Side-chain changes in a nanobody against a clostridial DUF503 protein

The starting design is a 121-residue nanobody (VHH) modelled against a helix and a strand of a DUF503 domain-containing protein from Clostridia. Every structure here is computed, and every effect on binding is a prediction rather than a measurement.

The target sequence, which may be a single domain of the protein: MPFRCFEAAFVIPGAESLKDKRMVVRSVKDRIRSRFNVSVAESADNDKWQRCALCFAVAASDNASAERIKQDIIGFLGSEPRIEVTQIREGT

The starting nanobody: QVQLVESGGGLVQAGGSLRLSCAASGFTFPIIVMHWYRQAPGKEREWVAAISVGSGITHYADSVKGRFTISRDNAKNTVYLQMNSLKPEDTAVYYCNVRVLSSGGTITKYWGQGTQVTVSS

A model of the two together, with the target as the first chain:
């Protein structure tokens, strides 16, 4: 079945507090959900404001569509001015 | 070798227009997003606009919304910045920046050398 699971790790250079971090992360998650057919959650590895990661699960009608949605999400995150994406990790 | 070559800068009167180009070449990994930044003398470099390569989603700094348009030619691997209604405050060196996703999942940033835009009153 055509699935893509991945994690995006990023920093929030402008965040001066945990509250600032949470606001940016929530905003990014909401904008992702409104634009893409995807399930998104914060990674279990997040333990302080210094590390941010979002996990994604994409389901689509075929592998090409799932891959295209994945690449569009990665591009959207990379274009978001409040965050700086540092790594993409593939799920199994 | 990887290259980012900006062009289209120059001297223009307030109210005028310029179109900047940034041609990307030599990249072996996919470019996922292209940005424009600018830096005025004595100021920190500031973000101006971004375009995602796949979906074409655009973002703009508030100071340029409605005046600047970022666009991309997928076939030429080139990003453009159309700058209209230019103000003296837009005077800066404009830098192209690209984000590249390598095989290890690392996002790497590449910068051009910049092109000068000067807006006279």
């Amino acid at each position: 079945m055509p699935f893509r699971c991945f994690e995006a790790a990023f920093v929030i250079p402008g965040a001066e507090s945990l509250k600032d971090k949470r606001m940016v992360v929530r905003s990014v998650k909401d904008r992702i959900r409104s634009r893409f057919n995807v399930s998104v959650a914060e990674s279990a590895d997040n333990d302080k404001w210094q590390r941010c990661a979002l996990c994604f699960a994409v389901a689509a009608s075929d592998n090409a569509s799932a891959e295209r949605i994945k690449q569009d999400i990665i591009g959207f995150l990379g274009s978001e001015p409040r965050i700086e994406v540092t790594q993409i990790r593939e799920g199994t | 070798q990887v290259q980012l070559v900006e062009s289209g800068g120059g001297l223009v009167q307030a109210g005028g227009s310029l179109r900047l180009s940034c041609a990307a070449s030599g990249f072996t990994f996919p470019i996922i997003v292209m940005h424009w930044y600018r830096q005025a003398p004595g100021k920190e470099r500031e973000w101006v606009a971004a375009i995602s390569v796949g979906s074409g989603i655009t973002h703009y700094a508030d100071s340029v919304k409605g005046r600047f348009t970022i666009s991309r030619d997928n076939a030429k691997n080139t990003v453009y910045l159309q700058m209209n209604s230019l103000k003296p405050e837009d005077t800066a060196v404009y830098y192209c920046n690209v984000r590249v996703l390598s095989s290890g999942g690392t996002i790497t940033k590449y910068w051009g050398q910049g092109t000068q835009v000067t807006v006279s009153s």

Numbering runs sequentially along each chain and follows no antibody scheme. On the helix side, the nanobody's CDR1 rests Val33 against target Gly78 and Ser79, while His35 hydrogen-bonds to the Gly78 backbone. From CDR2, Ala50 meets target Ser79, Ser52 meets Gly75, Ser55 meets Asp72, Ile57 lies against Phe36 and Phe76, and His59 touches Phe76 and hydrogen-bonds to Ser79. Framework Trp47 covers target Pro81.

CDR3 follows the strand. Its Gly105 and Ile107 make backbone hydrogen bonds with target Ile88 and Thr86 respectively, Leu101 leans on Ile88, and Lys109 forms a salt bridge with Glu84. Each variant is made from and compared with the best design so far, which I call the template. All substitutions are in the nanobody.

The variant p.Ile107Ser, in CDR3, gives a large predicted loss. Isoleucine lies against target Val85 and Thr86 while its backbone pairs with Thr86, and with serine the complex has no reliable pose. Serine could in principle make the same backbone bond, so the likely problem is the loss of nonpolar surface and of a beta-branched side chain that favors an extended strand.

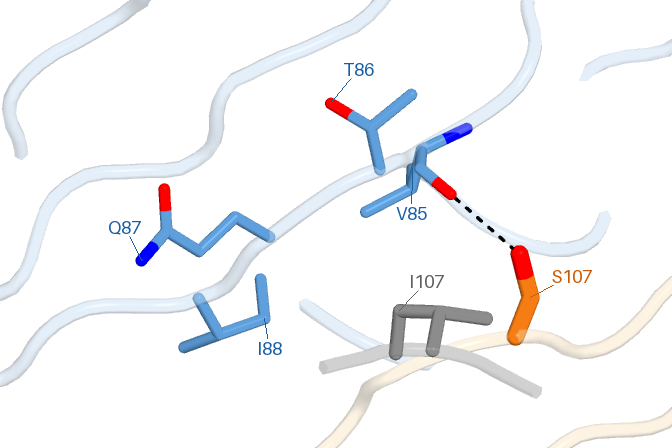
The p.Ile107Ser site beside target Val85, Thr86, Gln87 and Ile88, with the old side chain in gray, the new one in orange and target residues in blue. In every panel, a dashed line is a polar contact in that particular model; some don't hold up in repeat predictions, and the text doesn't count them.

Nearby in CDR3, p.Gly105Leu also brings a large predicted loss. Glycine bonds to target Ile88 through its backbone, whereas the leucine variant cannot be placed on the target with confidence. Glycine takes little room and allows unusual backbone angles, and either property could matter where the loop meets the strand.

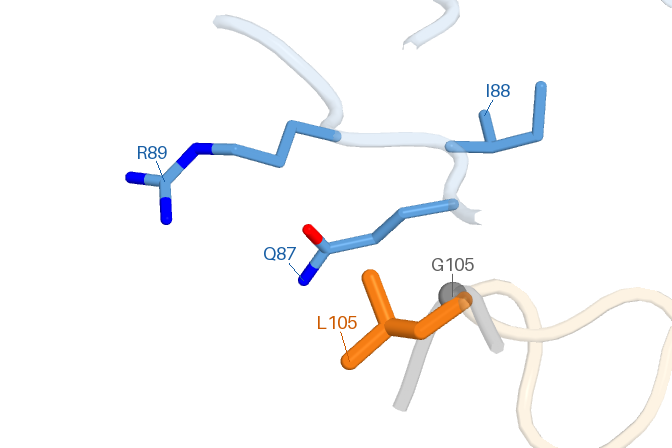
Position 105 in p.Gly105Leu, with target Gln87, Ile88 and Arg89.

With p.Ile107Val there is a predicted gain. Valine keeps the packing against target Val85 and Thr86 and the backbone bond to Thr86, so the contacts alone do not explain the improvement. It is still nonpolar and beta-branched but one carbon smaller, which may let it fit the strand more comfortably. This variant becomes the template.

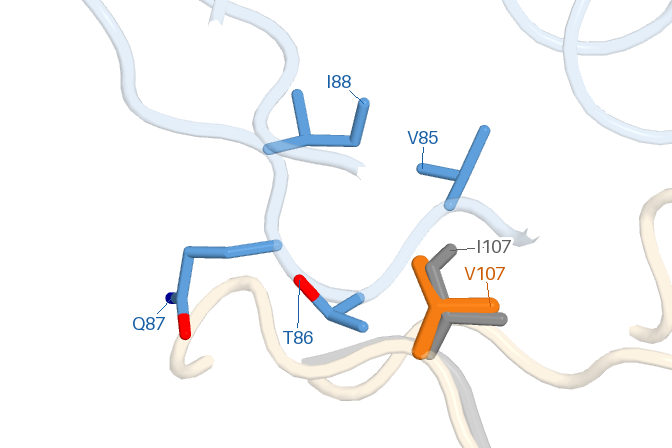
The p.Ile107Val substitution next to target Val85 through Ile88.

A large predicted loss follows p.Ala50Leu in CDR2. Alanine's methyl group sits against Ser79 of the target helix, and no dependable binding mode emerges once leucine replaces it. I infer that the gap is too shallow for the larger side chain, however useful extra hydrophobic surface can be elsewhere.

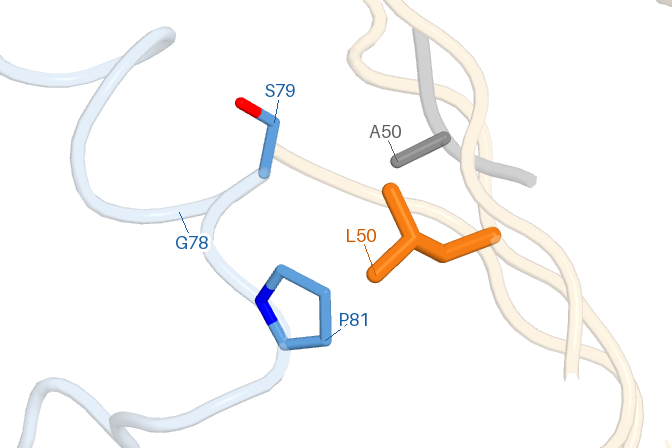
A close view of p.Ala50Leu with target Gly78, Ser79 and Pro81.

The CDR2 substitution p.Ile57Ser produces a large predicted loss. In the current template, Ile57 packs against target Arg35, whose side chain offers a nonpolar stretch below its charged tip. The serine variant adopts a different pose, in which residue 57 only grazes Pro81. A small polar group probably cannot supply the packing that helps hold CDR2 in its original place.

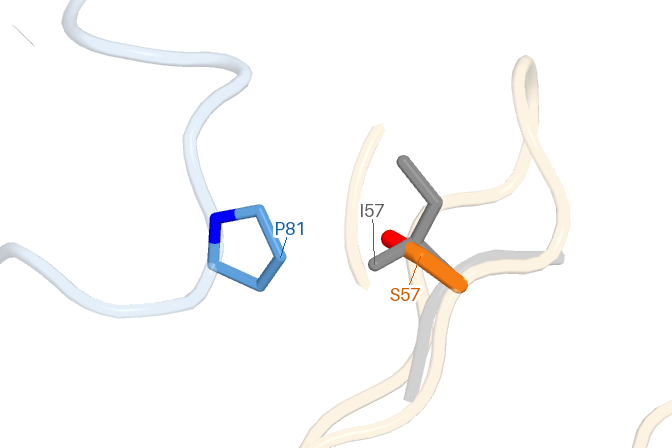
The p.Ile57Ser substitution with target Pro81, the old binder laid onto the new pose.

In CDR1, p.Val33Asp leads to a large predicted loss. Valine contacts target Gly78 and Ser79, while the aspartate version has no trustworthy pose. This patch of helix offers no positive charge, so a carboxylate would presumably give up its water with little in return.

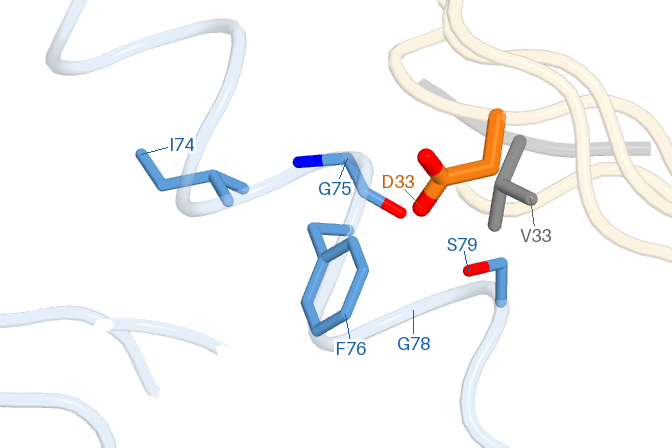
Position 33 in p.Val33Asp, with target Ile74, Gly75, Phe76, Gly78 and Ser79.

For p.Lys109Arg, in CDR3, the result is a large predicted loss. Lysine both packs against target Glu84 and forms a salt bridge with it, but the arginine variant yields no convincing complex. Since the positive charge is retained, the broader, flat guanidinium group may be a poor fit, although there are no new contacts to confirm that.

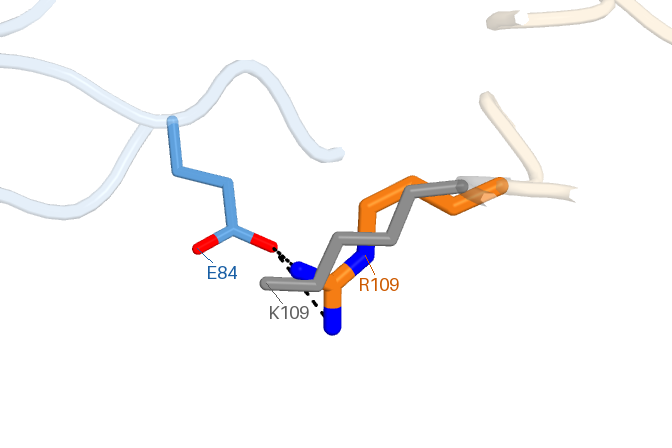
The p.Lys109Arg substitution and target Glu84.

Back at the CDR3 glycine, p.Gly105Arg comes out as a predicted loss, milder than with leucine. The backbone hydrogen bond to target Ile88 survives, so glycine is not strictly required for that pairing. Arginine adds no contact of its own, however. Its flexible side chain may be able to swing clear while still imposing some strain on the loop.

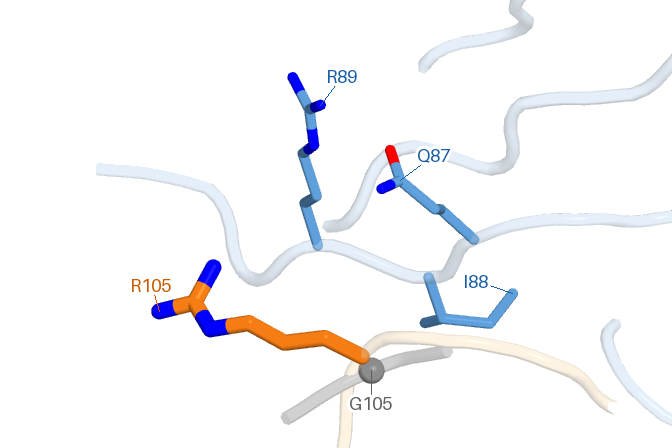
The p.Gly105Arg site alongside target Gln87, Ile88 and Arg89.

The variant p.Val107Asp shows a large predicted loss. Valine's packing on target Val85 and Thr86, and its backbone bond to Thr86, give way to a complex with no reliable arrangement. Aspartate is charged and a poor strand former. Taken with serine, it suggests that this position needs a nonpolar, strand-favoring residue.

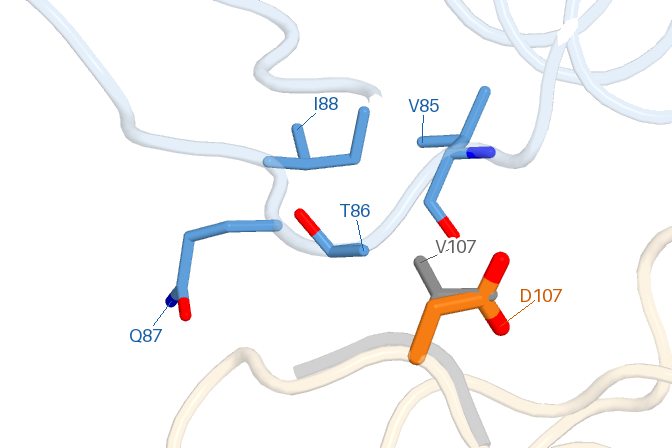
The p.Val107Asp variant laid onto the earlier design's pose, with target Val85 through Ile88.

In CDR2, p.Ser52Asn results in a large predicted loss. Serine lies against target Gly75, and with asparagine the nanobody finds no well-defined position. A glycine in a helix lets a partner approach the backbone closely, so even a modestly larger side chain may disturb the fit.

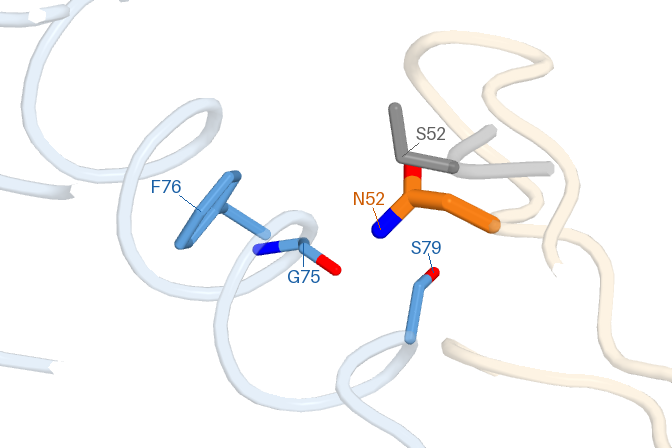
Position 52 in p.Ser52Asn, with target Gly75, Phe76 and Ser79.

The substitution p.Gly105Trp returns a large predicted loss. The template has its backbone bond to target Ile88 here, but the tryptophan variant gives no credible pose in which to look for it. Leucine, arginine and tryptophan all fall short of glycine, which points to limited room or a backbone preference. These variants cannot separate the two explanations.

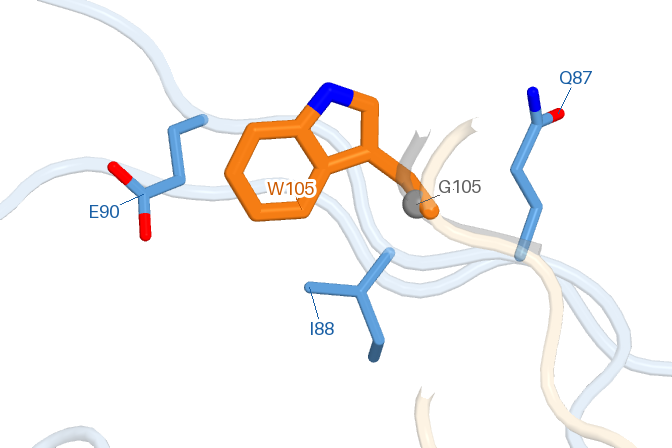
The p.Gly105Trp substitution with target Gln87, Ile88 and Glu90.

The CDR1 variant p.Phe29Asp delivers a predicted gain. Neither phenylalanine nor aspartate makes a persistent contact with the target, but nearby nanobody Ile32 now packs against target Ile74. The effect therefore looks indirect: replacing the aromatic ring may let CDR1 settle differently and bring Ile32 to the helix. The template now carries Asp29 along with Val107.

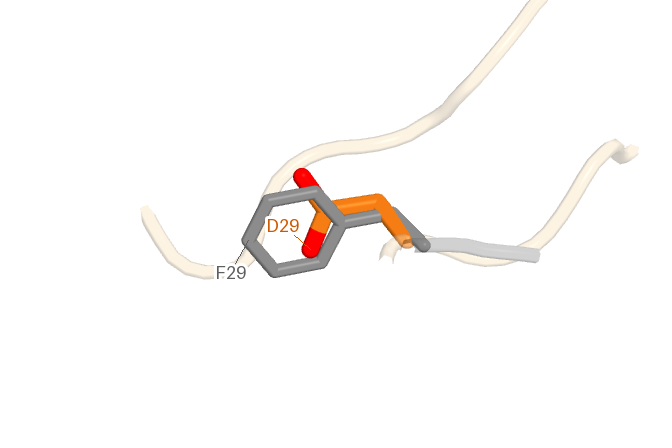
The p.Phe29Asp site, with no target residue close enough to be drawn.

From p.Val33Ala, also in CDR1, comes a large predicted gain. Alanine still packs against target Gly78 and Ser79, and nanobody His59 picks up a contact with target Pro81. A plausible reading is that a single methyl group covers this flat patch and lets the surrounding surface sit closer. Aspartate and alanine move the prediction in opposite directions, consistent with a site that prefers something small and uncharged. Ala33 joins the template.

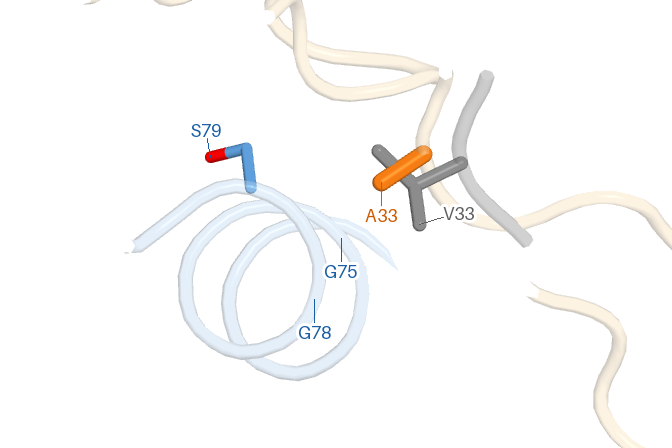
The p.Val33Ala substitution facing target Gly75, Gly78 and Ser79.

In CDR3, p.Gly104Asn leaves predicted binding essentially unchanged. Both residues hydrogen-bond to target Gln87 through their backbone, and the new side chain adds no contact. Asparagine tolerates many of the turn conformations that glycine adopts, which may be why it is accepted. The template keeps Gly104.

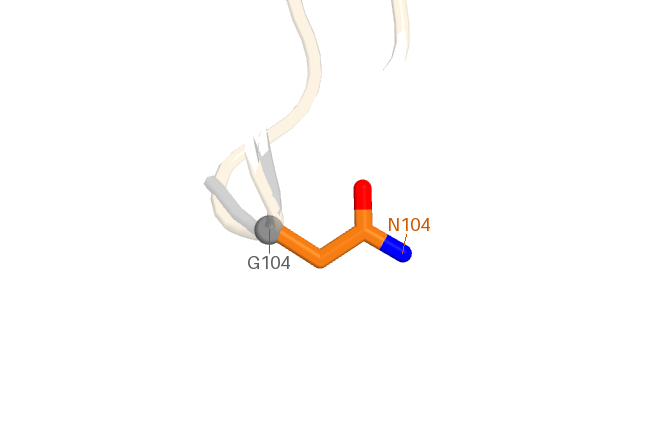
The p.Gly104Asn site, drawn without target residues because none is close enough.

There is no appreciable predicted change with p.Thr106Glu. Threonine only brushes target Thr86 and Gln87, and glutamate does the same. Side chains alternate direction along an extended strand, so this CDR3 residue probably points away from the face used by Val107, leaving its charge in water. The substitution is not carried forward.

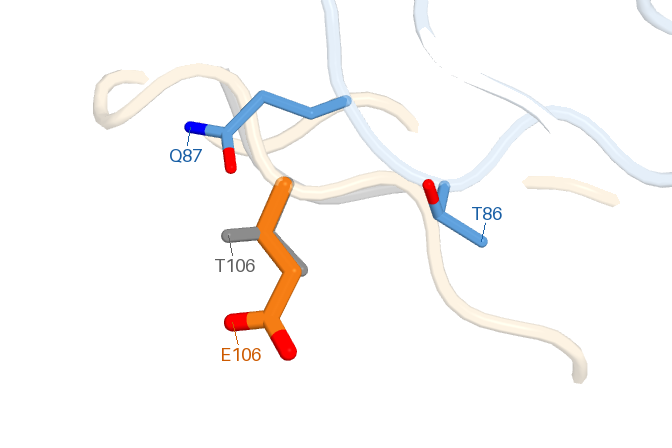
Position 106 in p.Thr106Glu, with target Thr86 and Gln87.

Made on the template that now has Asp29 and Ala33, p.Ser52Asn gives a predicted loss, less severe than before. Asparagine keeps the contact with target Gly75 and adds a hydrogen bond to the Asp72 backbone. Elsewhere in CDR2, however, Ser55 stops packing on target Asp72, Ile57 leaves Phe76, and His59 loses a hydrogen bond to Arg31. The new bond seems to come at the cost of displacing the rest of the loop.

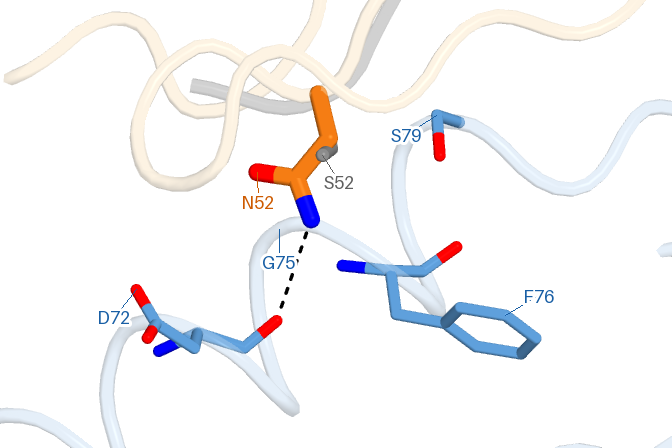
The p.Ser52Asn substitution on the updated template, with target Asp72, Gly75, Phe76 and Ser79.

At the same position, p.Ser52Ile is a predicted loss as well. Isoleucine reaches target Phe76 and Ser79 in addition to Gly75, and nanobody Thr106 gains a hydrogen bond to target Gln87. Yet the same Ser55, Ile57 and His59 contacts disappear as with asparagine. When a polar and a nonpolar replacement cause the same disruption, their greater size is the likely cause.

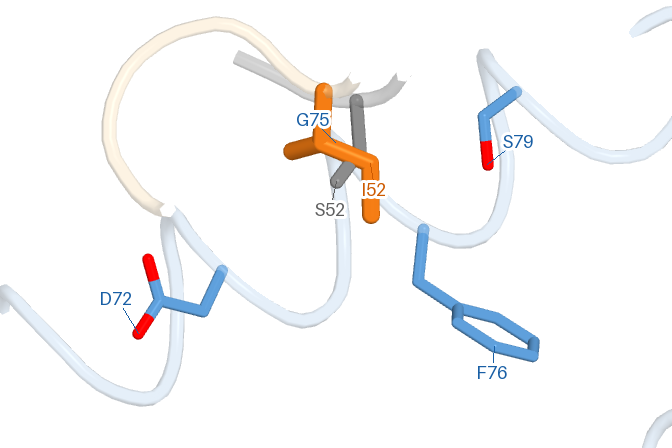
The p.Ser52Ile substitution with target Asp72, Gly75, Phe76 and Ser79.

The variant p.Thr106Leu performs about the same as the template in the predictions. Leucine packs against target Gln87, where threonine only skims Thr86 and Gln87, but this brings no clear benefit. With polar, charged and hydrophobic residues all comparable, the side chain here appears to contribute little. Thr106 stays.

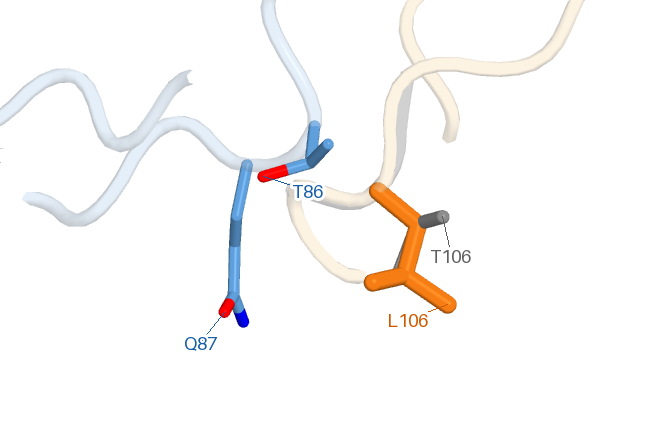
Position 106 in p.Thr106Leu, beside target Thr86 and Gln87.

The best design overall combines p.Phe29Asp, p.Val33Ala and p.Ile107Val. It shows a large predicted gain over the start, and its interface is modelled with confidence.

Its sequence: QVQLVESGGGLVQAGGSLRLSCAASGFTDPIIAMHWYRQAPGKEREWVAAISVGSGITHYADSVKGRFTISRDNAKNTVYLQMNSLKPEDTAVYYCNVRVLSSGGTVTKYWGQGTQVTVSS

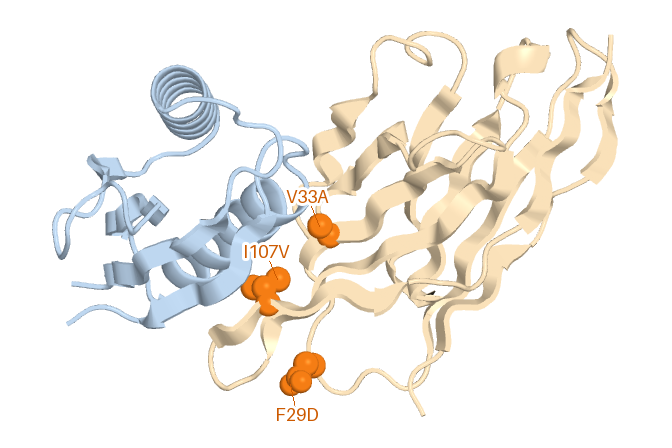
The whole final complex, with the target in pale blue, the nanobody in pale orange and the side chains that differ from the start as orange spheres.

For this target, the predictions favor small side chains against the helix face formed by Gly75, Gly78 and Ser79. In the nanobody that means alanine at 33 and 50 and serine at 52. Larger residues surround them: Ile32 and Leu101 on target Ile74, Ile57 on Arg35 and Phe76, Trp47 on Pro81, His35 bonded to the Gly78 backbone, and His59 bonded to Arg31 and Ser79. Of these, only Ile57 is tested by substitution, and its nonpolar bulk appears to matter.

Along the target strand from Glu84 to Ile88, the predictions favor backbone pairing by CDR3, with glycine at 105, a nonpolar beta-branched residue at 107 (valine over isoleucine) and lysine at 109 facing Glu84. Nanobody positions 104 and 106 accept the replacements tried, and aspartate is preferred to phenylalanine at 29, apparently through its effect on CDR1. They argue against extra bulk at 50, 52 or 105, aspartate at 33 or 107, serine at 57 or 107, and arginine in place of Lys109. In these models, adding a contact at one position counts for less than letting the whole surface sit closely against the helix and strand.